Side-chain changes in a minibinder against an Activator of Hsp90 ATPase homolog 1-like protein

The target was the Activator of Hsp90 ATPase homolog 1-like protein from Cruoricaptor ignavus.

Target sequence: MEPIVLNIRILKPVEKVWDLYTKPEHITKWNVQSGEWSCPKVDVDFREGGHFRFTMLLKKFKFSYDIAGTYSRIDMHRHITMAMEDGREVNVDFQPLDAATTDITYSFMPRKGLSWRTQRENWYNILDNFHKYAERQK

Starting binder: EDEEMSEEEIEEEMKEVVEEELGKNPKSKVMLEKVKQFLKDNGLEELFKKTLRQFASPEDRARLIRTIARAVIRLVRERERRRRRR

In silico complex, binder last:
């Protein structure tokens, strides 16, 4: 099965994009698939070996679940590897194209139980929300 | 292809929840149909199906279905109480 690879380009400096991606006060704002969801709780120990836990809430039905794992690698302003509890290893690359523009590449191997296309769509929706959120920041 | 739960599998999970709430009797069959109709009438079928597609684990999908079914049973009962008061 092919790896899932997603790219977005954000018109912000890499340091800003990094802060928006990694800080809990921002994650709670963008880390949702759509308007039916919220991310009311974000627990992060942002260091190599630190763990993270994002609580997702489907508001209409009060259904919640956690996305959790460990930051297995952090290269400041360049790369994050998240080792998810479900066995996936998610890689996030931050590439400064110039002083005001950052490319993010998000990649992982798909897991069993969902099609490649469905998994890609699910992650794209969240990454697209991040893109929109980041562009709205000063 | 997507490995989505079939409509029959989803309905069976919902039926189990309704029977847990109301017992194995004709009232449960009626409630199951009301739950299904509630989802249709409120435009929630597509949200429900899209949400199920986010979970690869059959256990997580079942937990989601059961949580939603219980919530909808409560909403159907509340709607019916309001209608009877009019």
């Amino acid at each position: 099965m092919e790896p899932i690879v997603l790219n977005i380009r954000i018109l912000k400096p890499v340091e800003k994009v990094w802060d928006l991606y990694t800080k809990p006060e921002h994650i709670t704002k963008w880390n949702v698939q759509s308007g039916e969801w919220s991310c009311p709780k974000v627990d992060v120990d942002f260091r190599e070996g630190g763990h993270f836990r994002f609580t997702m809430l489907l508001k209409k039905f009060k259904f919640s679940y956690d996305i959790a794992g460990t930051y297995s690698r952090i290269d400041m302003h360049r790369h994050i590897t998240m080792a998810m509890e479900d066995g996936r290893e998610v890689n996030v690359d931050f590439q400064p194209l110039d002083a005001a523009t950052t490319d993010i590449t998000y990649s992982f191997m798909p897991r069993k139980g969902l099609s490649w296309r469905t998994q890609r769509e699910n992650w794209y929706n969240i990454l697209d929300n991040f893109h929109k959120y980041a562009e709205r920041q000063k | 292809e997507d490995e989505e739960m079939s409509e029959e599998e989803i309905e069976e999970e919902m039926k189990e929840v309704v029977e847990e709430e109301l017992g194995k009797n004709p009232k449960s069959k009626v409630m199951l149909e009301k739950v299904k109709q509630f989802l249709k009438d409120n435009g929630l079928e597509e949200l429900f199906k899209k949400t199920l597609r986010q979970f690869a684990s059959p256990e997580d999908r079942a937990r989601l279905i059961r949580t939603i079914a219980r919530a909808v049973i409560r909403l159907v009962r509340e709607r019916e109480r309001r209608r009877r008061r009019r």

Every structure described here was computed, and every binding outcome was inferred from those models rather than measured.

1. Asp2→Val was a predicted gain and became the reference. In the binder's N-terminal loop, Asp2 had hydrogen-bonded to target Ser115 and Thr118, whereas valine lay against the neighboring Gly113 and Leu114. A small nonpolar group may have suited this target loop better than a carboxylate, which is costly to strip of water.

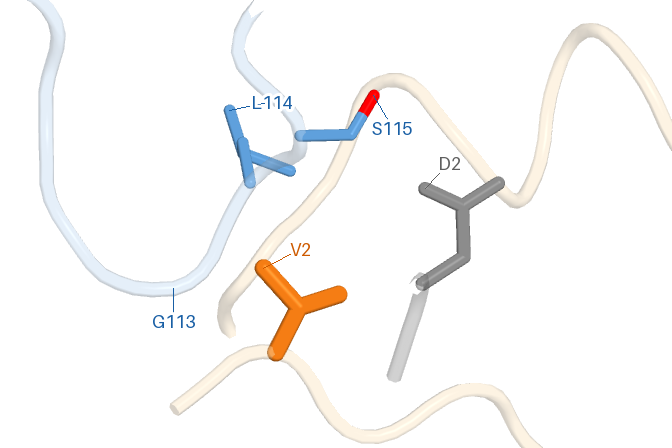
Asp2→Val near target Gly113, Leu114 and Ser115, with the old binder laid onto the new pose, the old side chain gray, the new one orange and target residues blue. Only one of the repeated predictions is pictured each time, with dashes for its possible hydrogen bonds; the description keeps to bonds found in a majority of the models.

2. Ile68→Leu was strongly disfavored by the calculation and was dropped. Ile68, in binder helix 4, had rested against target Phe61, but the variant could not be placed reliably on the target. Because the two residues are isomers, the difficulty probably lay in shape: leucine branches farther from the backbone and may have crowded the site.

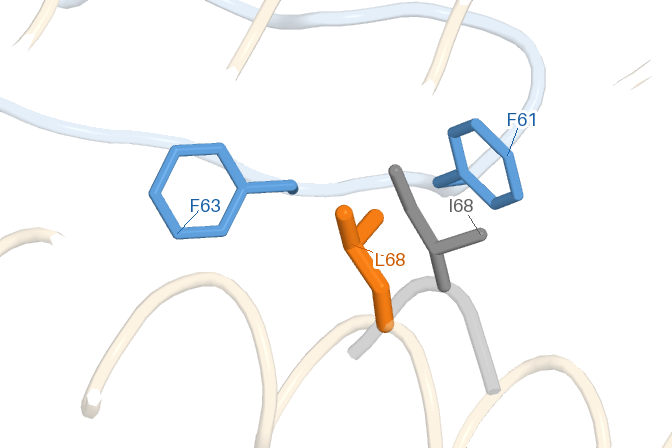
Ile68→Leu with target Phe61 and Phe63.

3. Phe55→Tyr + Ile68→His was expected to hurt greatly and was rejected. Phe55, in the binder loop between helices 3 and 4, had packed against target Phe63 and Tyr65, and Ile68 against target Phe61. No trustworthy complex emerged. Both changes put polar atoms into aromatic contacts, and either could have been responsible.

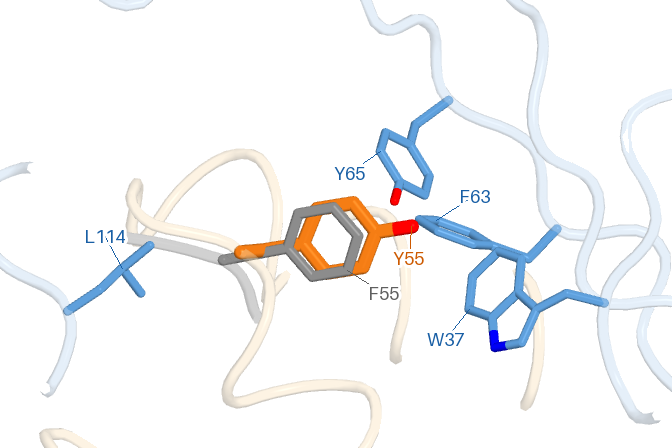
Phe55→Tyr with target Trp37, Phe63, Tyr65 and Leu114, the variant laid onto the earlier design's pose.

4. Glu11→Val + Ile68→Ser was predicted to be about neutral, so the reference stood. Position 11, in binder helix 1, had no consistent target contact in either form. Ser68 still touched target Phe61, and binder Leu47 and Phe48 now reached that ring too. Neighbors could apparently compensate for a smaller residue at 68, even a polar one.

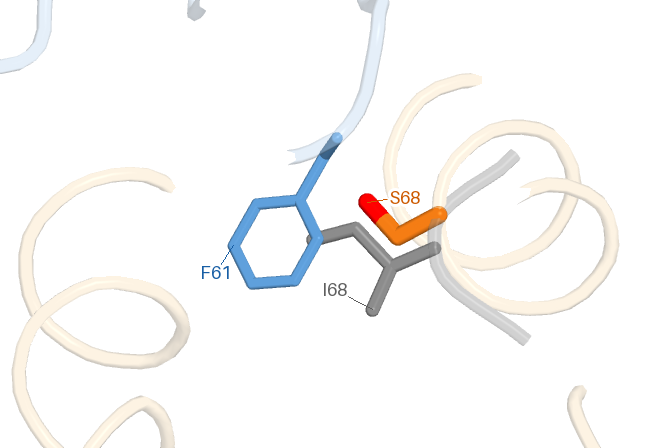
Ile68→Ser beside target Phe61.

5. Leu47→Gln produced a large predicted loss and was discarded. Leu47, in binder helix 3, had lain against target Glu36 and Leu58, and with glutamine the binding arrangement became uncertain. An amide was probably a poor substitute for a compact hydrocarbon next to the target's leucine.

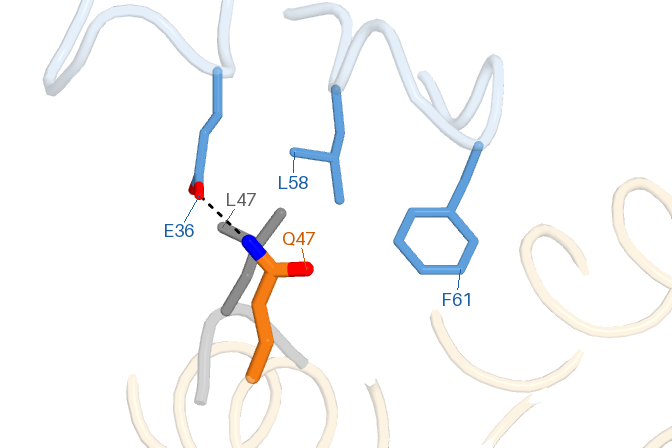
Leu47→Gln with target Glu36, Leu58 and Phe61.

6. Gln54→Leu was expected to help and was carried forward. In binder helix 3, Gln54 had hydrogen-bonded to target Gln33 and touched Asn122. Leucine gave up that bond but packed against both residues and against target Trp37. Binder Arg53 also formed hydrogen bonds with target Thr118 and, through the backbone, Asn122, while Val2 lost touch with target Leu114. Nonpolar contact with the tryptophan plausibly outweighed the lost bond.

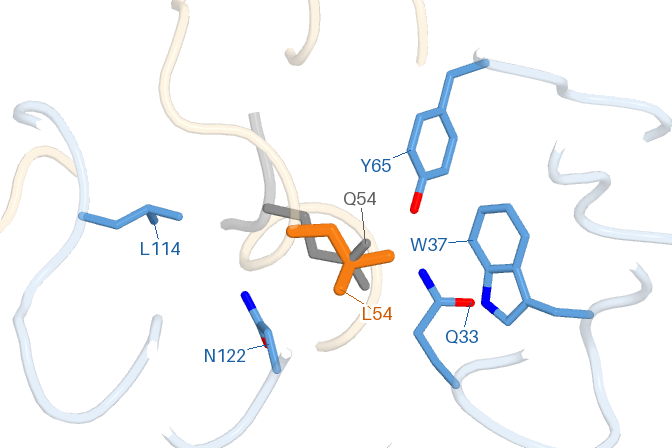
Gln54→Leu among target Gln33, Trp37, Tyr65, Leu114 and Asn122.

7. Ile68→Ala left predicted binding essentially unchanged and was not adopted. Alanine kept the contact with target Phe61, and binder Leu39, Phe48 and Ala71 joined it around the ring. As with serine, a small side chain seemed to let surrounding residues take over part of isoleucine's role.

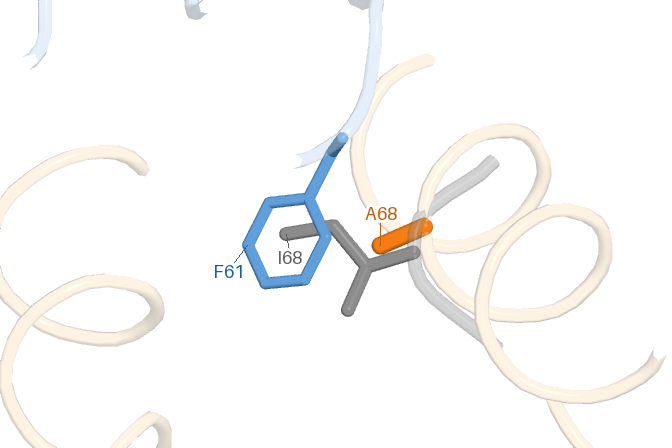
Ile68→Ala beside target Phe61.

8. Ile68→Ala + Leu75→Met was expected to be a stronger binder and became the reference. Ala68 again met target Phe61, as did binder Phe48 and Ala71. Farther along helix 4, Leu75 had made no lasting contact, but the longer, flexible methionine reached target Lys60. Since Ile68→Ala alone had been neutral, the predicted gain was attributable to methionine, at least in the presence of Ala68.

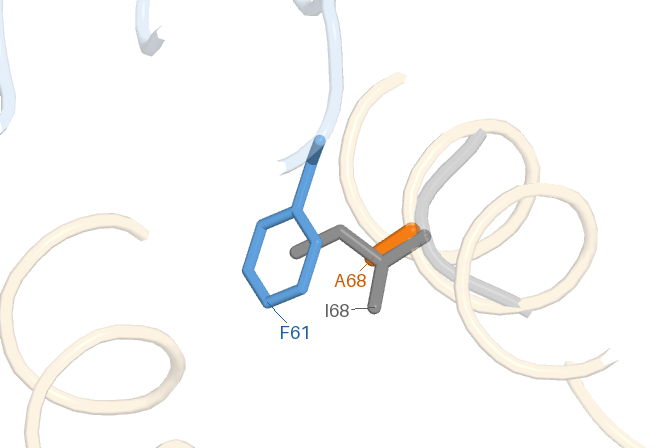
Ile68→Ala, one of this variant's changes, with target Phe61.

9. Glu1→Ala + Arg53→Lys made little predicted difference and was set aside. Binder Glu1 had no steady partner, and alanine only grazed target Ser115. Lys53 lost arginine's hydrogen bond and packing with target Thr118 but kept the backbone hydrogen bond to target Asn122. The Thr118 contacts therefore appeared dispensable, although the change at position 1 could have masked an effect.

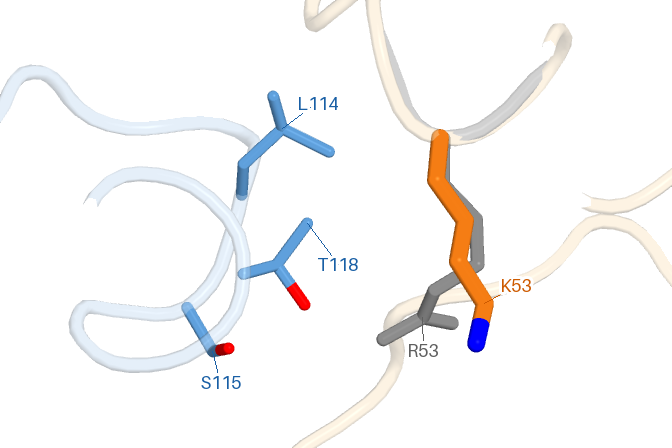
Arg53→Lys near target Leu114, Ser115 and Thr118.

10. Glu3→Gly + Leu47→Trp was heavily disfavored by the calculation and was not kept. Binder residue 3 merely brushed target Gly113 before and after. Trp47 retained leucine's contacts with target Glu36 and Leu58, hydrogen-bonded to Glu36 and extended to Lys60 and Phe61. However, binder Leu44 and Phe48 lost target Phe61, and Thr51 lost target Trp37, which binder Phe55 now touched. The bulky indole probably displaced its neighbors, though a contribution from glycine could not be excluded.

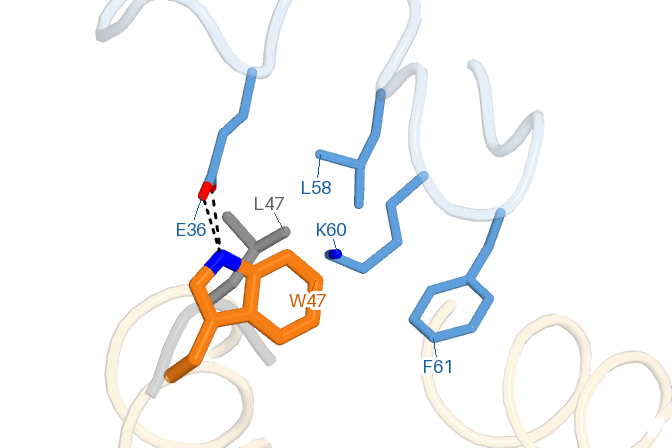
Leu47→Trp with target Glu36, Leu58, Lys60 and Phe61.

11. Glu46→Arg + Thr51→Ser was favored by the calculation, and both changes in helix 3 were retained. Neither residue at position 46 engaged the target consistently. Thr51 had packed against target Trp37 and Leu58, which the smaller serine touched only lightly. The contacts did not explain the predicted gain, and neither change could be credited alone.

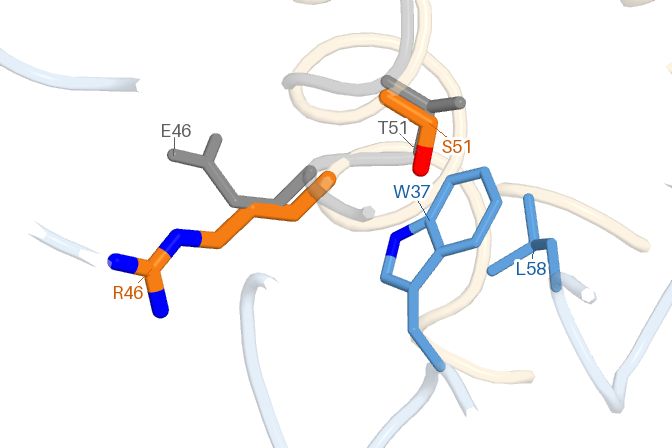
Thr51→Ser and Glu46→Arg, shown with target Trp37 and Leu58.

12. Glu1→Met + Phe48→Val + Asp60→Met + Arg79→Glu gave a predicted gain and became the reference. Binder positions 1 and 79 remained without steady target contacts, and Val48 preserved phenylalanine's contact with target Phe61. In helix 4, Asp60 had scarcely reached target Phe63, whereas Met60 packed against target Tyr65. Binder Leu47 and Met75 gained contact with target Phe61 as Leu39 lost it, and binder Lys50 formed a salt bridge with target Glu36. Better nonpolar packing and the new ion pair were plausible causes, but the changes were not separated.

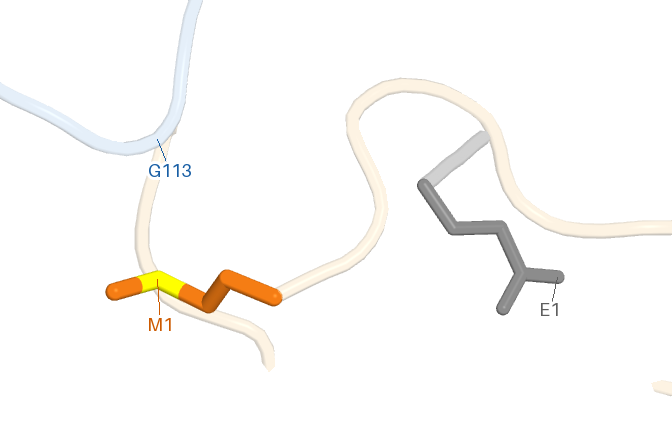
Glu1→Met with target Gly113, the old binder laid onto the new pose.

13. Leu44→Met + Arg53→Met + Phe55→Tyr + Ala71→Lys was expected to be a far weaker binder and was rejected. In the reference, Leu44 had touched target Lys60 and Phe61, Phe55 had met Phe63 and Tyr65, and Ala71 had adjoined Phe61. Arg53 had engaged target Thr118 and Asn122 and formed a salt bridge with Glu121. The variant gave no dependable model of the complex. A charge beside Phe61 or the loss of the salt bridge could have contributed. Phe55→Tyr, shared with variant 3, was also suspect but had not been tested alone.

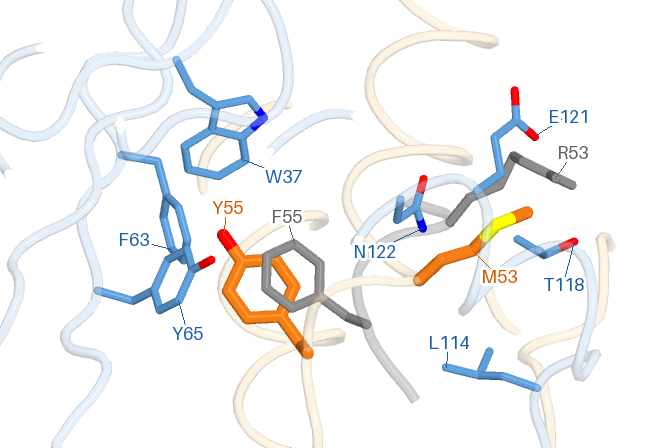
Phe55→Tyr and Arg53→Met with target Trp37, Phe63, Tyr65, Leu114, Thr118, Glu121 and Asn122.

14. Arg63→Trp was expected to hurt, and arginine stayed. From binder helix 4, Arg63 had both lain against target Phe63 and hydrogen-bonded to the backbone of target Ser64. Tryptophan kept only the packing, and a new contact between binder Ala56 and target Arg111 did not appear to compensate. This target strand seemed to favor a flexible donor able to reach its backbone.

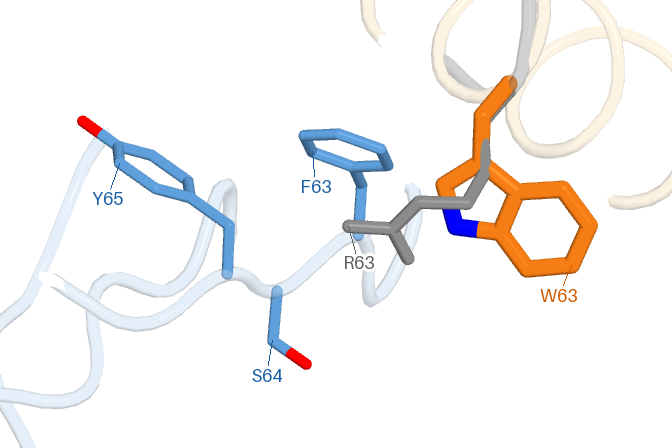
Arg63→Trp with target Phe63, Ser64 and Tyr65.

15. Leu47→Arg was a predicted loss and was not carried forward. Arginine formed a salt bridge with target Glu36 but gave up leucine's packing against target Leu58 and Phe61. Binder Arg53 also lost its packing on target Thr118, its salt bridge with Glu121 and its backbone bond to Asn122. Pairing with the nearby acid apparently could not replace a close nonpolar fit.

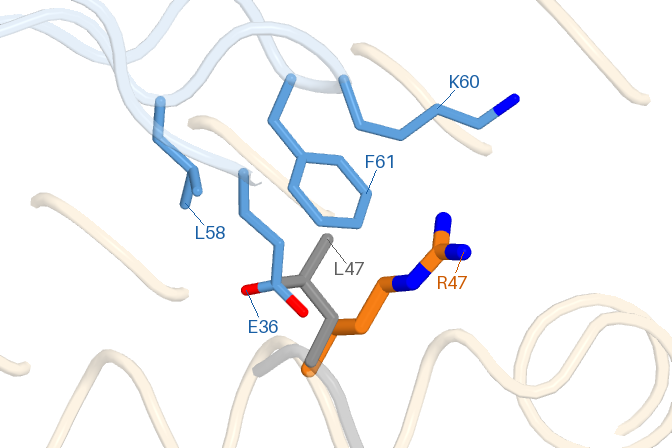
Leu47→Arg with target Glu36, Leu58, Lys60 and Phe61.

16. Arg53→Lys, now on its own, was computed to be roughly neutral, and the reference was kept. Lysine maintained the backbone hydrogen bond to target Asn122 but lost the contacts with target Thr118 and the salt bridge to Glu121. In agreement with variant 9, these side-chain interactions seemed to add little, at least while the position remained positively charged.

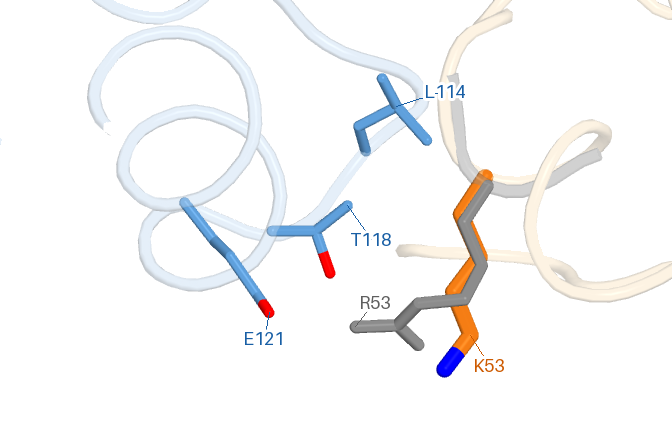
Arg53→Lys near target Leu114, Thr118 and Glu121.

17. Leu47→Tyr was expected to be a much weaker binder and was discarded. Tyrosine touched target Glu36 and Lys60 but not Leu58 or Phe61, and binder Met75 lost its contact with target Lys60. Taken with the glutamine, tryptophan and arginine variants, this suggested that the site required both leucine's compact size and its nonpolar character.

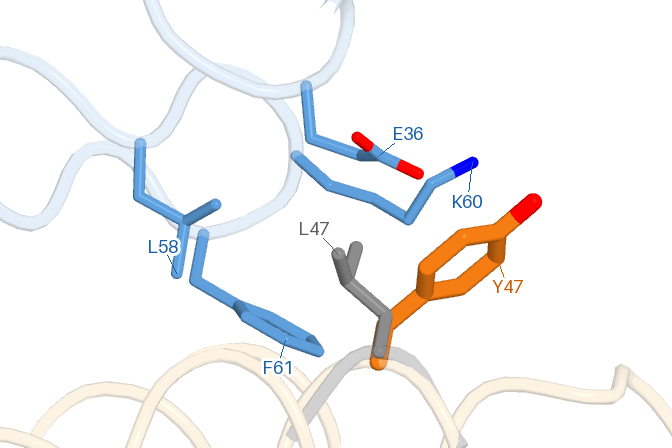
Leu47→Tyr with target Glu36, Leu58, Lys60 and Phe61.

The best design overall was variant 12, which had a confidently modelled interface and was expected to be a much stronger binder than the start. It carried Glu1→Met + Asp2→Val + Glu46→Arg + Phe48→Val + Thr51→Ser + Gln54→Leu + Asp60→Met + Ile68→Ala + Leu75→Met + Arg79→Glu.

Final binder: MVEEMSEEEIEEEMKEVVEEELGKNPKSKVMLEKVKQFLKDNGLERLVKKSLRLFASPEMRARLIRTAARAVIRMVREEERRRRRR

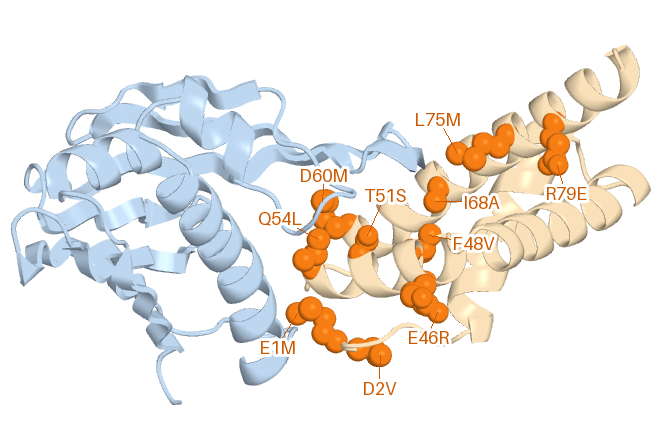
The whole final complex, with the target pale blue, the binder pale orange and side chains that differ from the start as orange spheres.

The predictions favored a closely fitted nonpolar surface over the target's aromatic residues. Binder Leu44, Leu47, Val48, Ala68, Ala71 and Met75 surrounded target Phe61, with Leu44 and Met75 also reaching Lys60. Binder Phe55, Arg63, Leu64 and Thr67 covered target Phe63, while Phe55 and Met60 met target Tyr65. Leucine was preferred at 47, leucine at 54 beside target Trp37, and methionine at 75 alongside Ala68. Position 68 accepted isoleucine or a small residue.

Among polar contacts, the calculation favored arginine at 63 for its bond to the target backbone, and accepted arginine or lysine at 53. Binder Lys50 paired with target Glu36, though its contribution was not isolated. Valine was preferred to aspartate at 2, although in the final model it was binder Glu3 that bonded to target Ser115 and Thr118.

The predictions argued against polar, charged or bulky aromatic residues at 47, leucine at 68 and tryptophan at 63, and less certainly against tyrosine at 55, histidine at 68 and lysine at 71. Above all, they disfavored gaining a hydrogen bond or salt bridge at the expense of the packing around target Leu58 and Phe61.